# Design review of a nanobody against a TubC docking domain protein

The starting design was a nanobody that used all three CDR loops to sit against the helices of its target, a TubC N-terminal docking domain-containing protein from a Bacillota bacterium. Every structure and outcome here is a model's prediction, plausible but never measured.

Target sequence: MVQLNAEDIIRGLKRLKSLAKQDILISSRAPDPELWLKTATARKEKYEALITLVEEHGVQRAYQIALDDYASLVALVPPDSDGSLTYAKGEEQALEIFFKTLGLNGDTLQDARSNRVEVGGA

Starting nanobody: QVQLQESGGGLVQAGGSLRLSCAASGTPFGFDASGWYRQAPGKERELVASISREGRTYYADSVKGRFTISRDNAKNTVYLQMNSLKPEDTAVYYCAVGFSRSLRREDFFQYWGQGTQVTVSS

This is the structural model for those sequences.
């Protein structure tokens, strides 16, 4: 995935952000509207952050930051009394989709998960 | 564009207290990690305290028990309550935020404030 240019990545992220915004707009009609709203909102916001990171720091640095965040997210086991686990699930979804669009495979994602204690403990 | 504004610095006598605030603007979704660094004259910048979106915290050993970091997600603001201040706490304090839950690695804080002076007299 190393050779994708920043313009292509940003275009893809903007498309993903638009899909998340659509999911927000229709969330009231979902079987679990609060779940849909919170996870779609988390995805939209993560895509916005990734666009900012690519624009300001380049694709490689944005990817490194995203991997670190993903490892930290899969290590979270908070109570869901304030919806923070639900929000984190949406963030995890967004990162997994982003990595897939970069051509990452299951082995690469498993390697990121295996490093979560080291990254989350820093 | 993301902007950070620190406030709450000033001159205080040893044993006193100050509360620093850092308000973020230019993004509605907040940050995954927020923290405070400080730099005294002639010294390297050091991490003082940091907090994740979920409330996990880190404190430097030199401030444990005296300083408390907190965040208000609704106001997109992070606070540092500094009690039992000592002359060696004298420094410029910088707010820093990032889009990863890495709490201790300076390079995972992408945005920095201009700093606020804290001076503790004996």
């Amino acid at each position: 995935m190393v050779q994708l240019n920043a313009e292509d990545i940003i275009r893809g992220l903007k498309r993903l952000k638009s899909l998340a915004k659509q999911d927000i707009l229709i969330s009231s009609r979902a079987p679990d509207p609060e779940l849909w709203l919170k996870t779609a909102t988390a995805r939209k916001e993560k895509y916005e952050a990734l666009i900012t990171l690519v624009e300001e720091h380049g694709v490689q640095r944005a990817y490194q930051i995203a991997l670190d965040d993903y490892a930290s997210l899969v290590a979270l086991v908070p109570p869901d009394s304030d919806g923070s686990l639900t929000y984190a699930k949406g963030e995890e979804q967004a990162l997994e989709i982003f990595f897939k669009t970069l051509g990452l495979n299951g082995d690469t994602l498993q390697d990121a998960r295996s490093n979560r204690v080291e990254v989350g403990g820093a | 564009q993301v902007q950070l504004q620190e406030s709450g610095g000033g001159l205080v006598q040893a044993g006193g207290s100050l509360r620093l605030s850092c308000a973020a603007s230019g993004t509605p979704f907040g940050f995954d990690a927020s923290g405070w660094y400080r730099q005294a004259p002639g010294k390297e910048r050091e991490l003082v305290a940091s907090i994740s979106r979920e409330g996990r915290t880190y404190y430097a050993d030199s401030v444990k028990g005296r300083f408390t970091i907190s965040r208000d997600n609704a106001k997109n603001t992070v606070y540092l309550q500094m009690n039992s201040l000592k002359p060696e706490d004298t420094a410029v304090y910088y707010c820093a935020v990032g889009f990863s839950r890495s709490l201790r690695r300076e390079d995972f804080f992408q945005y920095w404030g201009q700093g606020t002076q804290v001076t503790v007299s004996s």

Numbering is sequential along each chain and follows no antibody scheme. CDR3 supplied most of the interface: F99, F108 and Q110 covered target A49, L53 and I65, while S100 and R101 met the target's acidic D68, D69 and E91. In CDR1, D32 formed a salt bridge with target K46, and CDR2 rested against target L76 and Y87. Each round began from the best design so far, called the parent sequence.

## Round 1: S100T, R104Y, R105K

With S100T, R104Y and R105K in CDR3, computed binding fell sharply. S100 had hydrogen-bonded to target D68 and the backbone of D69, whereas neither arginine had a stable contact. Threonine's extra methyl may have crowded that site, but the variant could not be placed reliably.

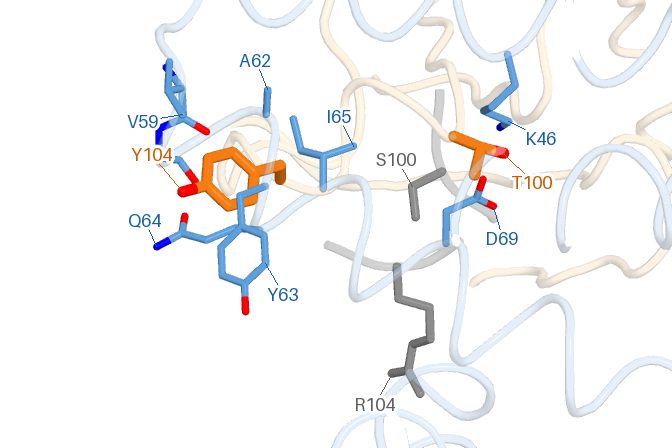
R104Y and S100T are overlaid on the parent pose near target I65 and D69, with old side chains gray, new ones orange and target residues blue. Dashes in these pictures mark polar contacts in a single prediction; the description keeps to bonds found in a majority of the models.

## Round 2: R53W, S102Y, Q110N

Computed binding dropped steeply with R53W, S102Y and Q110N. Binder R53 had leaned on target Y87, S102 had grazed target D68, and Q110 had lain against target L53, H57 and I65. No dependable pose emerged; asparagine perhaps lacked reach, or the new rings lacked room.

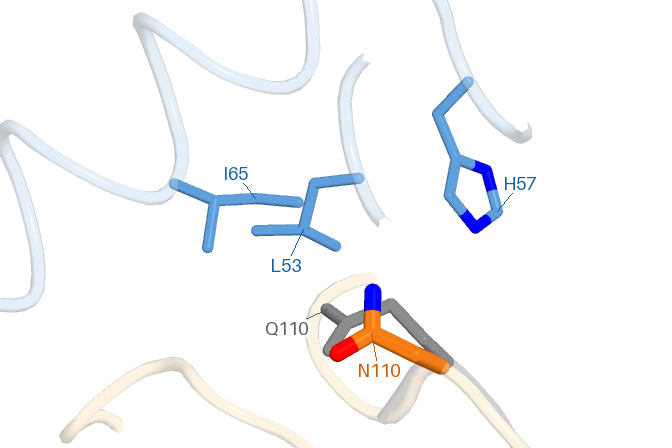
Q110N is superimposed on the parent pose beside target L53, H57 and I65.

## Round 3: F29W, R104F

The aromatic pair F29W and R104F lowered computed binding. F29 in CDR1 had rested on target E45 and A49, while binder R104 had no regular partner. The larger indole may have fitted that helix poorly, although its position was uncertain.

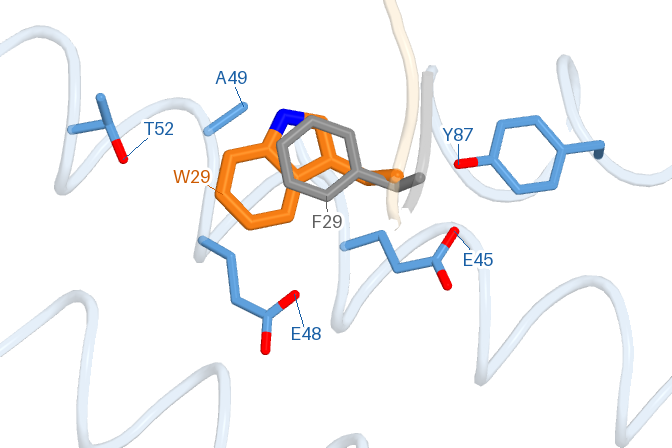
F29W appears with target E45, E48, A49, T52 and Y87.

## Round 4: D32N, R101L

D32N and R101L sent computed binding far down. Both removed charges that had formed salt bridges, from D32 to target K46 and from R101 to target D69 and E91. Losing them plausibly outweighed any relief from nearby like charges, though the model settled on no clear arrangement.

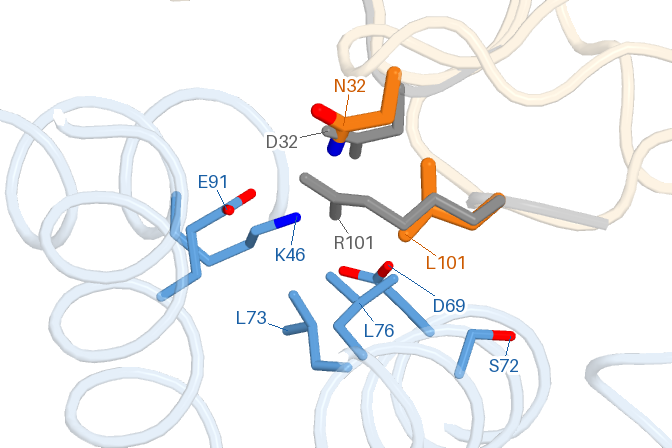
R101L and D32N are laid onto the parent pose near target K46, D69 and E91.

## Round 5: E54M, F108W

A large fall in computed binding followed E54M and F108W. E54 had touched target L76, close to the like charge of E91, and F108 had covered target I65 and D68. Methionine removed that charge, but tryptophan may have been too bulky. Without a trustworthy pose, the cause stayed open.

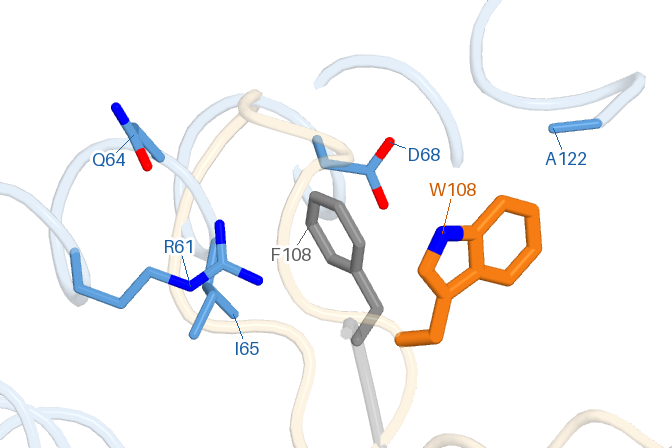
F108W is overlaid on the parent pose among target R61, Q64, I65 and D68.

## Round 6: F99Y, Y111T

Computed binding went down with F99Y and Y111T. F99 had contacted target A49 and L53, and Y111 had both touched and hydrogen-bonded to target E56. The new contacts were unresolved, but threonine was probably too short to replace that tyrosine.

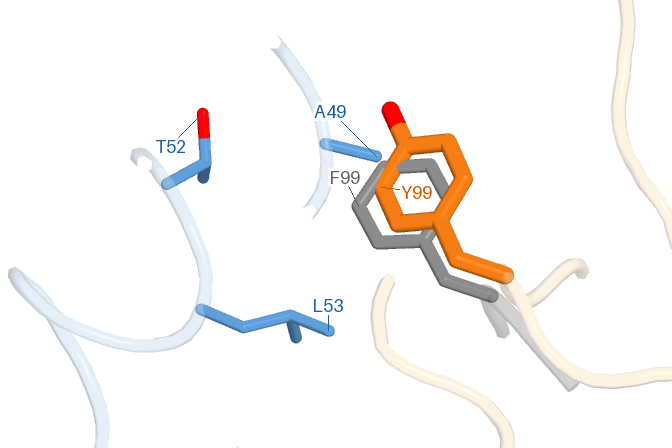
F99Y is shown beside target A49, T52 and L53.

## Round 7: F99Y, R101H

Pairing F99Y with R101H raised computed binding, and both entered the parent sequence. Y99 still lay against target A49 and L53. H101 exchanged arginine's salt bridges for hydrogen bonds to the same target residues, D69 and E91, and added a backbone hydrogen bond to D69. It stayed against target L73 and no longer put a like charge near target K46. Elsewhere, binder E54 lost its close approach to target E91, and D107 lost its salt bridge to target R61.

A compact polar ring may have suited this site of mixed charge, although neither substitution was tested alone. The result also suggested that Y111T had been the liability in round 6.

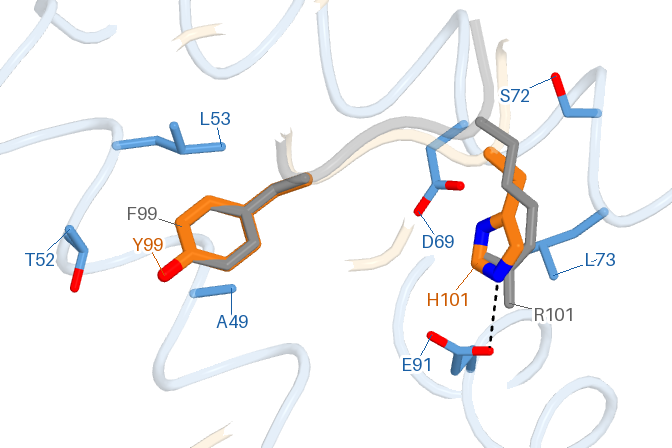
R101H and F99Y are drawn with target A49, L53, D69, L73 and E91.

## Round 8: D32N, R53W, E54L

Together, D32N, R53W and E54L cut computed binding heavily. In the parent sequence, D32 paired with target K46, R53 now bridged to target E91 while touching Y87, and E54 met target L76. The variant had no convincing placement, possibly because the charges behind those salt bridges were gone.

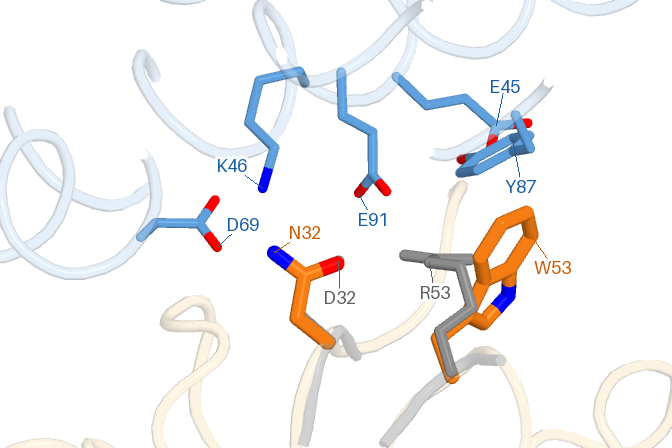
D32N and R53W are superimposed on the parent pose near target K46, Y87 and E91.

## Round 9: F29N, R56K, H101Y

Computed binding was much lower after F29N, R56K and H101Y. F29 had spanned target E45, E48 and A49, and R56 had touched target L76. Tyrosine might not have reproduced the hydrogen bonds from H101 to target D69 and E91, but the geometry was too uncertain to tell.

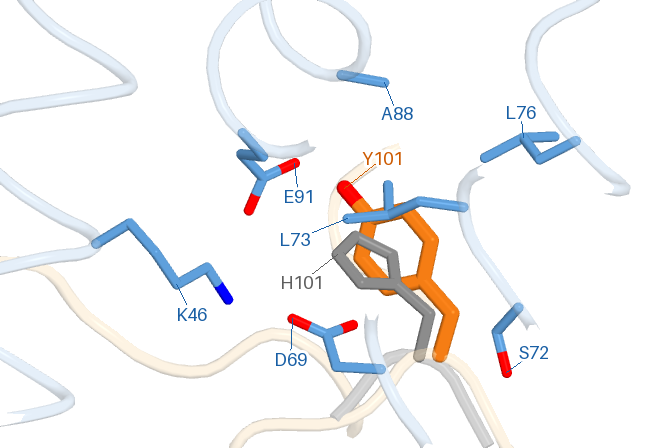
H101Y is laid onto the parent pose among target D69, S72, L73 and E91.

## Round 10: F29D, D107Q

F29D with D107Q brought computed binding down sharply and left the pose undefined. Aspartate introduced a negative charge where F29 had met target E45 and E48, making repulsion a reasonable guess. D107 had bonded to target R61 through its backbone, which glutamine could also do, but its charge may have helped.

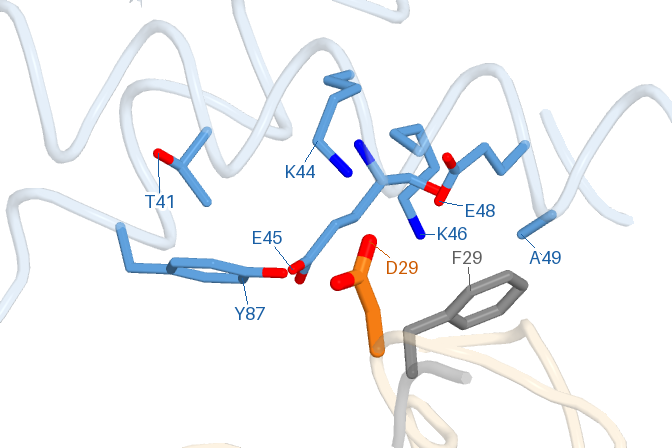
F29D is overlaid on the parent pose beside target E45, E48 and A49.

## Round 11: F29S, D107E

Computed binding went up with F29S and D107E, and both were carried forward. S29 touched only target E45, giving up the ring's contacts with E48 and A49, while E107 kept the backbone hydrogen bond to target R61. These contacts did not explain the gain. Unlike round 10, however, this pair left binder position 29 neutral and 107 acidic.

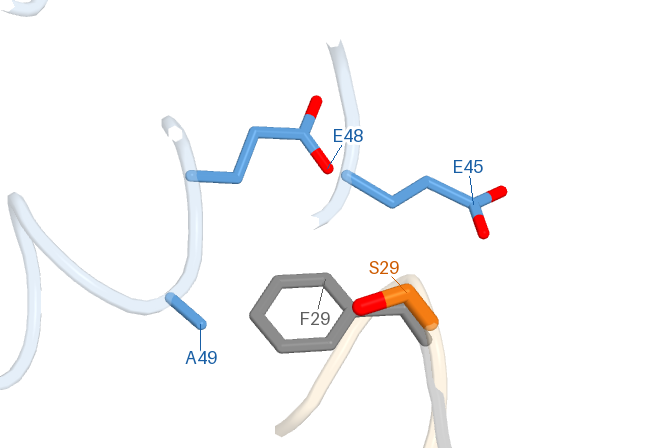
F29S is shown next to target E45, E48 and A49.

## Round 12: S52I, Y99F, F108M

S52I, Y99F and F108M increased computed binding and joined the parent sequence. In CDR2, S52 had lacked a lasting contact, whereas I52 reached target L76. Neighbouring E54 gained contacts with target L85 and A88, though it again approached the like charge of E91. F99 kept target A49 and L53 but lost tyrosine's contact with T52, and M108 covered target I65 and D68 as phenylalanine had.

Added hydrophobic contact around target L76 was a plausible reason, but the credit belonged to the set.

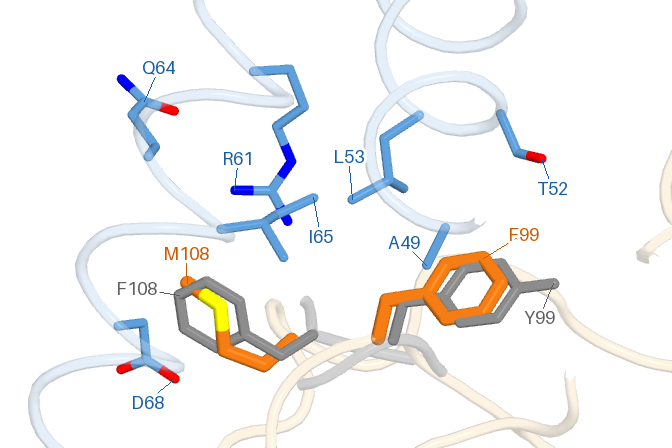
Y99F and F108M appear with target A49, T52, L53, I65 and D68.

## Round 13: P28I, R104S

After P28I and R104S, computed binding fell a long way. P28 had only brushed target E48, as R104 had target G121, and such light contacts did not account for the loss of a reliable pose. The proline may have helped hold CDR1 in shape.

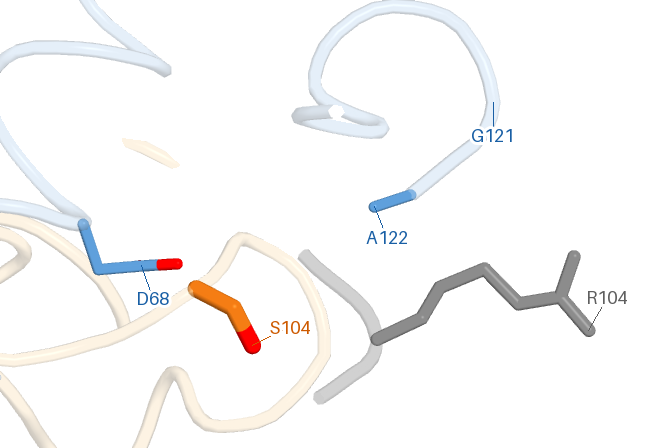
R104S is superimposed on the parent pose near target D68, G121 and A122.

## Round 14: I52L, S102E

I52L and S102E greatly reduced computed binding. The nanobody shifted, and neither new side chain held a contact, whereas I52 had met target L76 and S102 had skimmed target D68 and S72. Binder R53 lost its salt bridge to target E91, and E54 left target L85 and A88. Leucine's different branching, or repulsion between E102 and target D68, could have displaced the loops.

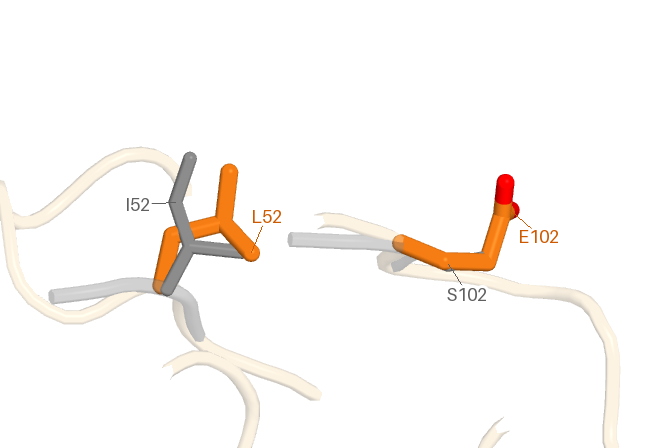
S102E and I52L are shown with the parent laid onto the new pose and no target residue near enough to draw.

## Round 15: S100H, L103F

Computed binding declined with S100H and L103F. H100 still touched target D69 but lost serine's hydrogen bonds to D68 and the D69 backbone. F103 rested on target G120, where L103 had only grazed target V119, and binder R53 again lost its bridge to target E91. The missing polar bonds probably outweighed the new ring contact.

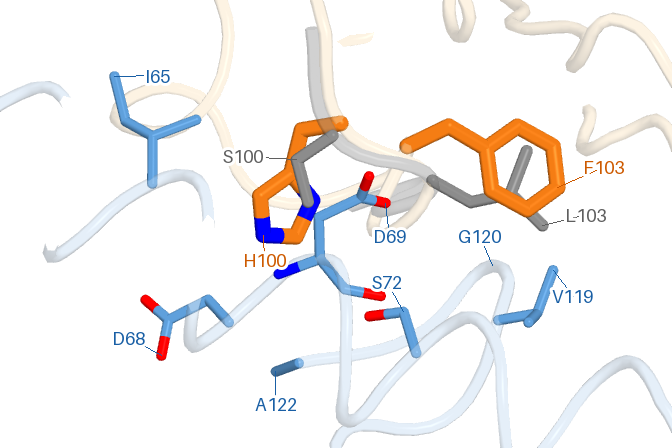
S100H and L103F are drawn with target D68, D69, V119 and G120.

## The final design

The round 12 design was the best overall, with computed binding far above the start and a confidently predicted interface. It carried F29S, S52I, R101H, D107E and F108M, with position 99 back at phenylalanine. In its model, R105 also formed a salt bridge with target D68, and R56 hydrogen-bonded to the backbone of target V119.

Final nanobody: QVQLQESGGGLVQAGGSLRLSCAASGTPSGFDASGWYRQAPGKERELVASIIREGRTYYADSVKGRFTISRDNAKNTVYLQMNSLKPEDTAVYYCAVGFSHSLRREEMFQYWGQGTQVTVSS

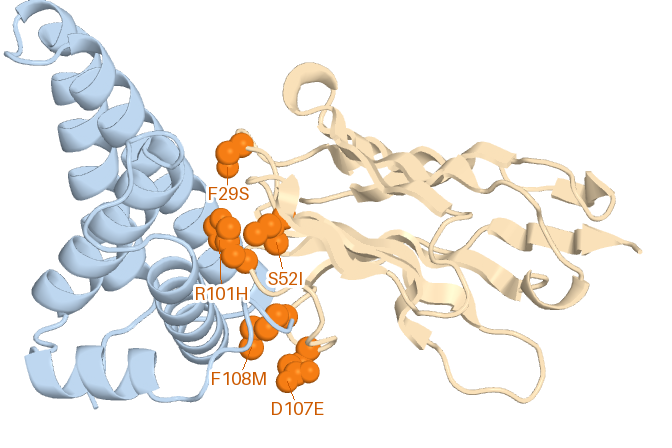
The final complex is shown with the target pale blue, the binder pale orange and side chains that differ from the start as orange spheres.

## What this target wants from a binder

The predictions favored compact hydrogen-bonding residues, S100 and H101, against the target's acidic D68, D69 and E91, supported by salt bridges from D32 to target K46 and from R53 to target E91. Around that polar centre they favored hydrophobic cover: I52 on target L76, phenylalanine or tyrosine at 99 on target A49 and L53, and methionine or phenylalanine at 108 on target I65. The best design also kept Q110 and Y111 against target H57 and E56, with a small neutral residue at 29 and an acid at 107.

Computed binding went down in variants that neutralized binder D32 or R53, enlarged S100 or F108, shortened Q110 or Y111, or put leucine or tyrosine at 101. It also fell with acids at 29 or 102, beside the target's own. Because substitutions always came in groups, each of these preferences remained an inference.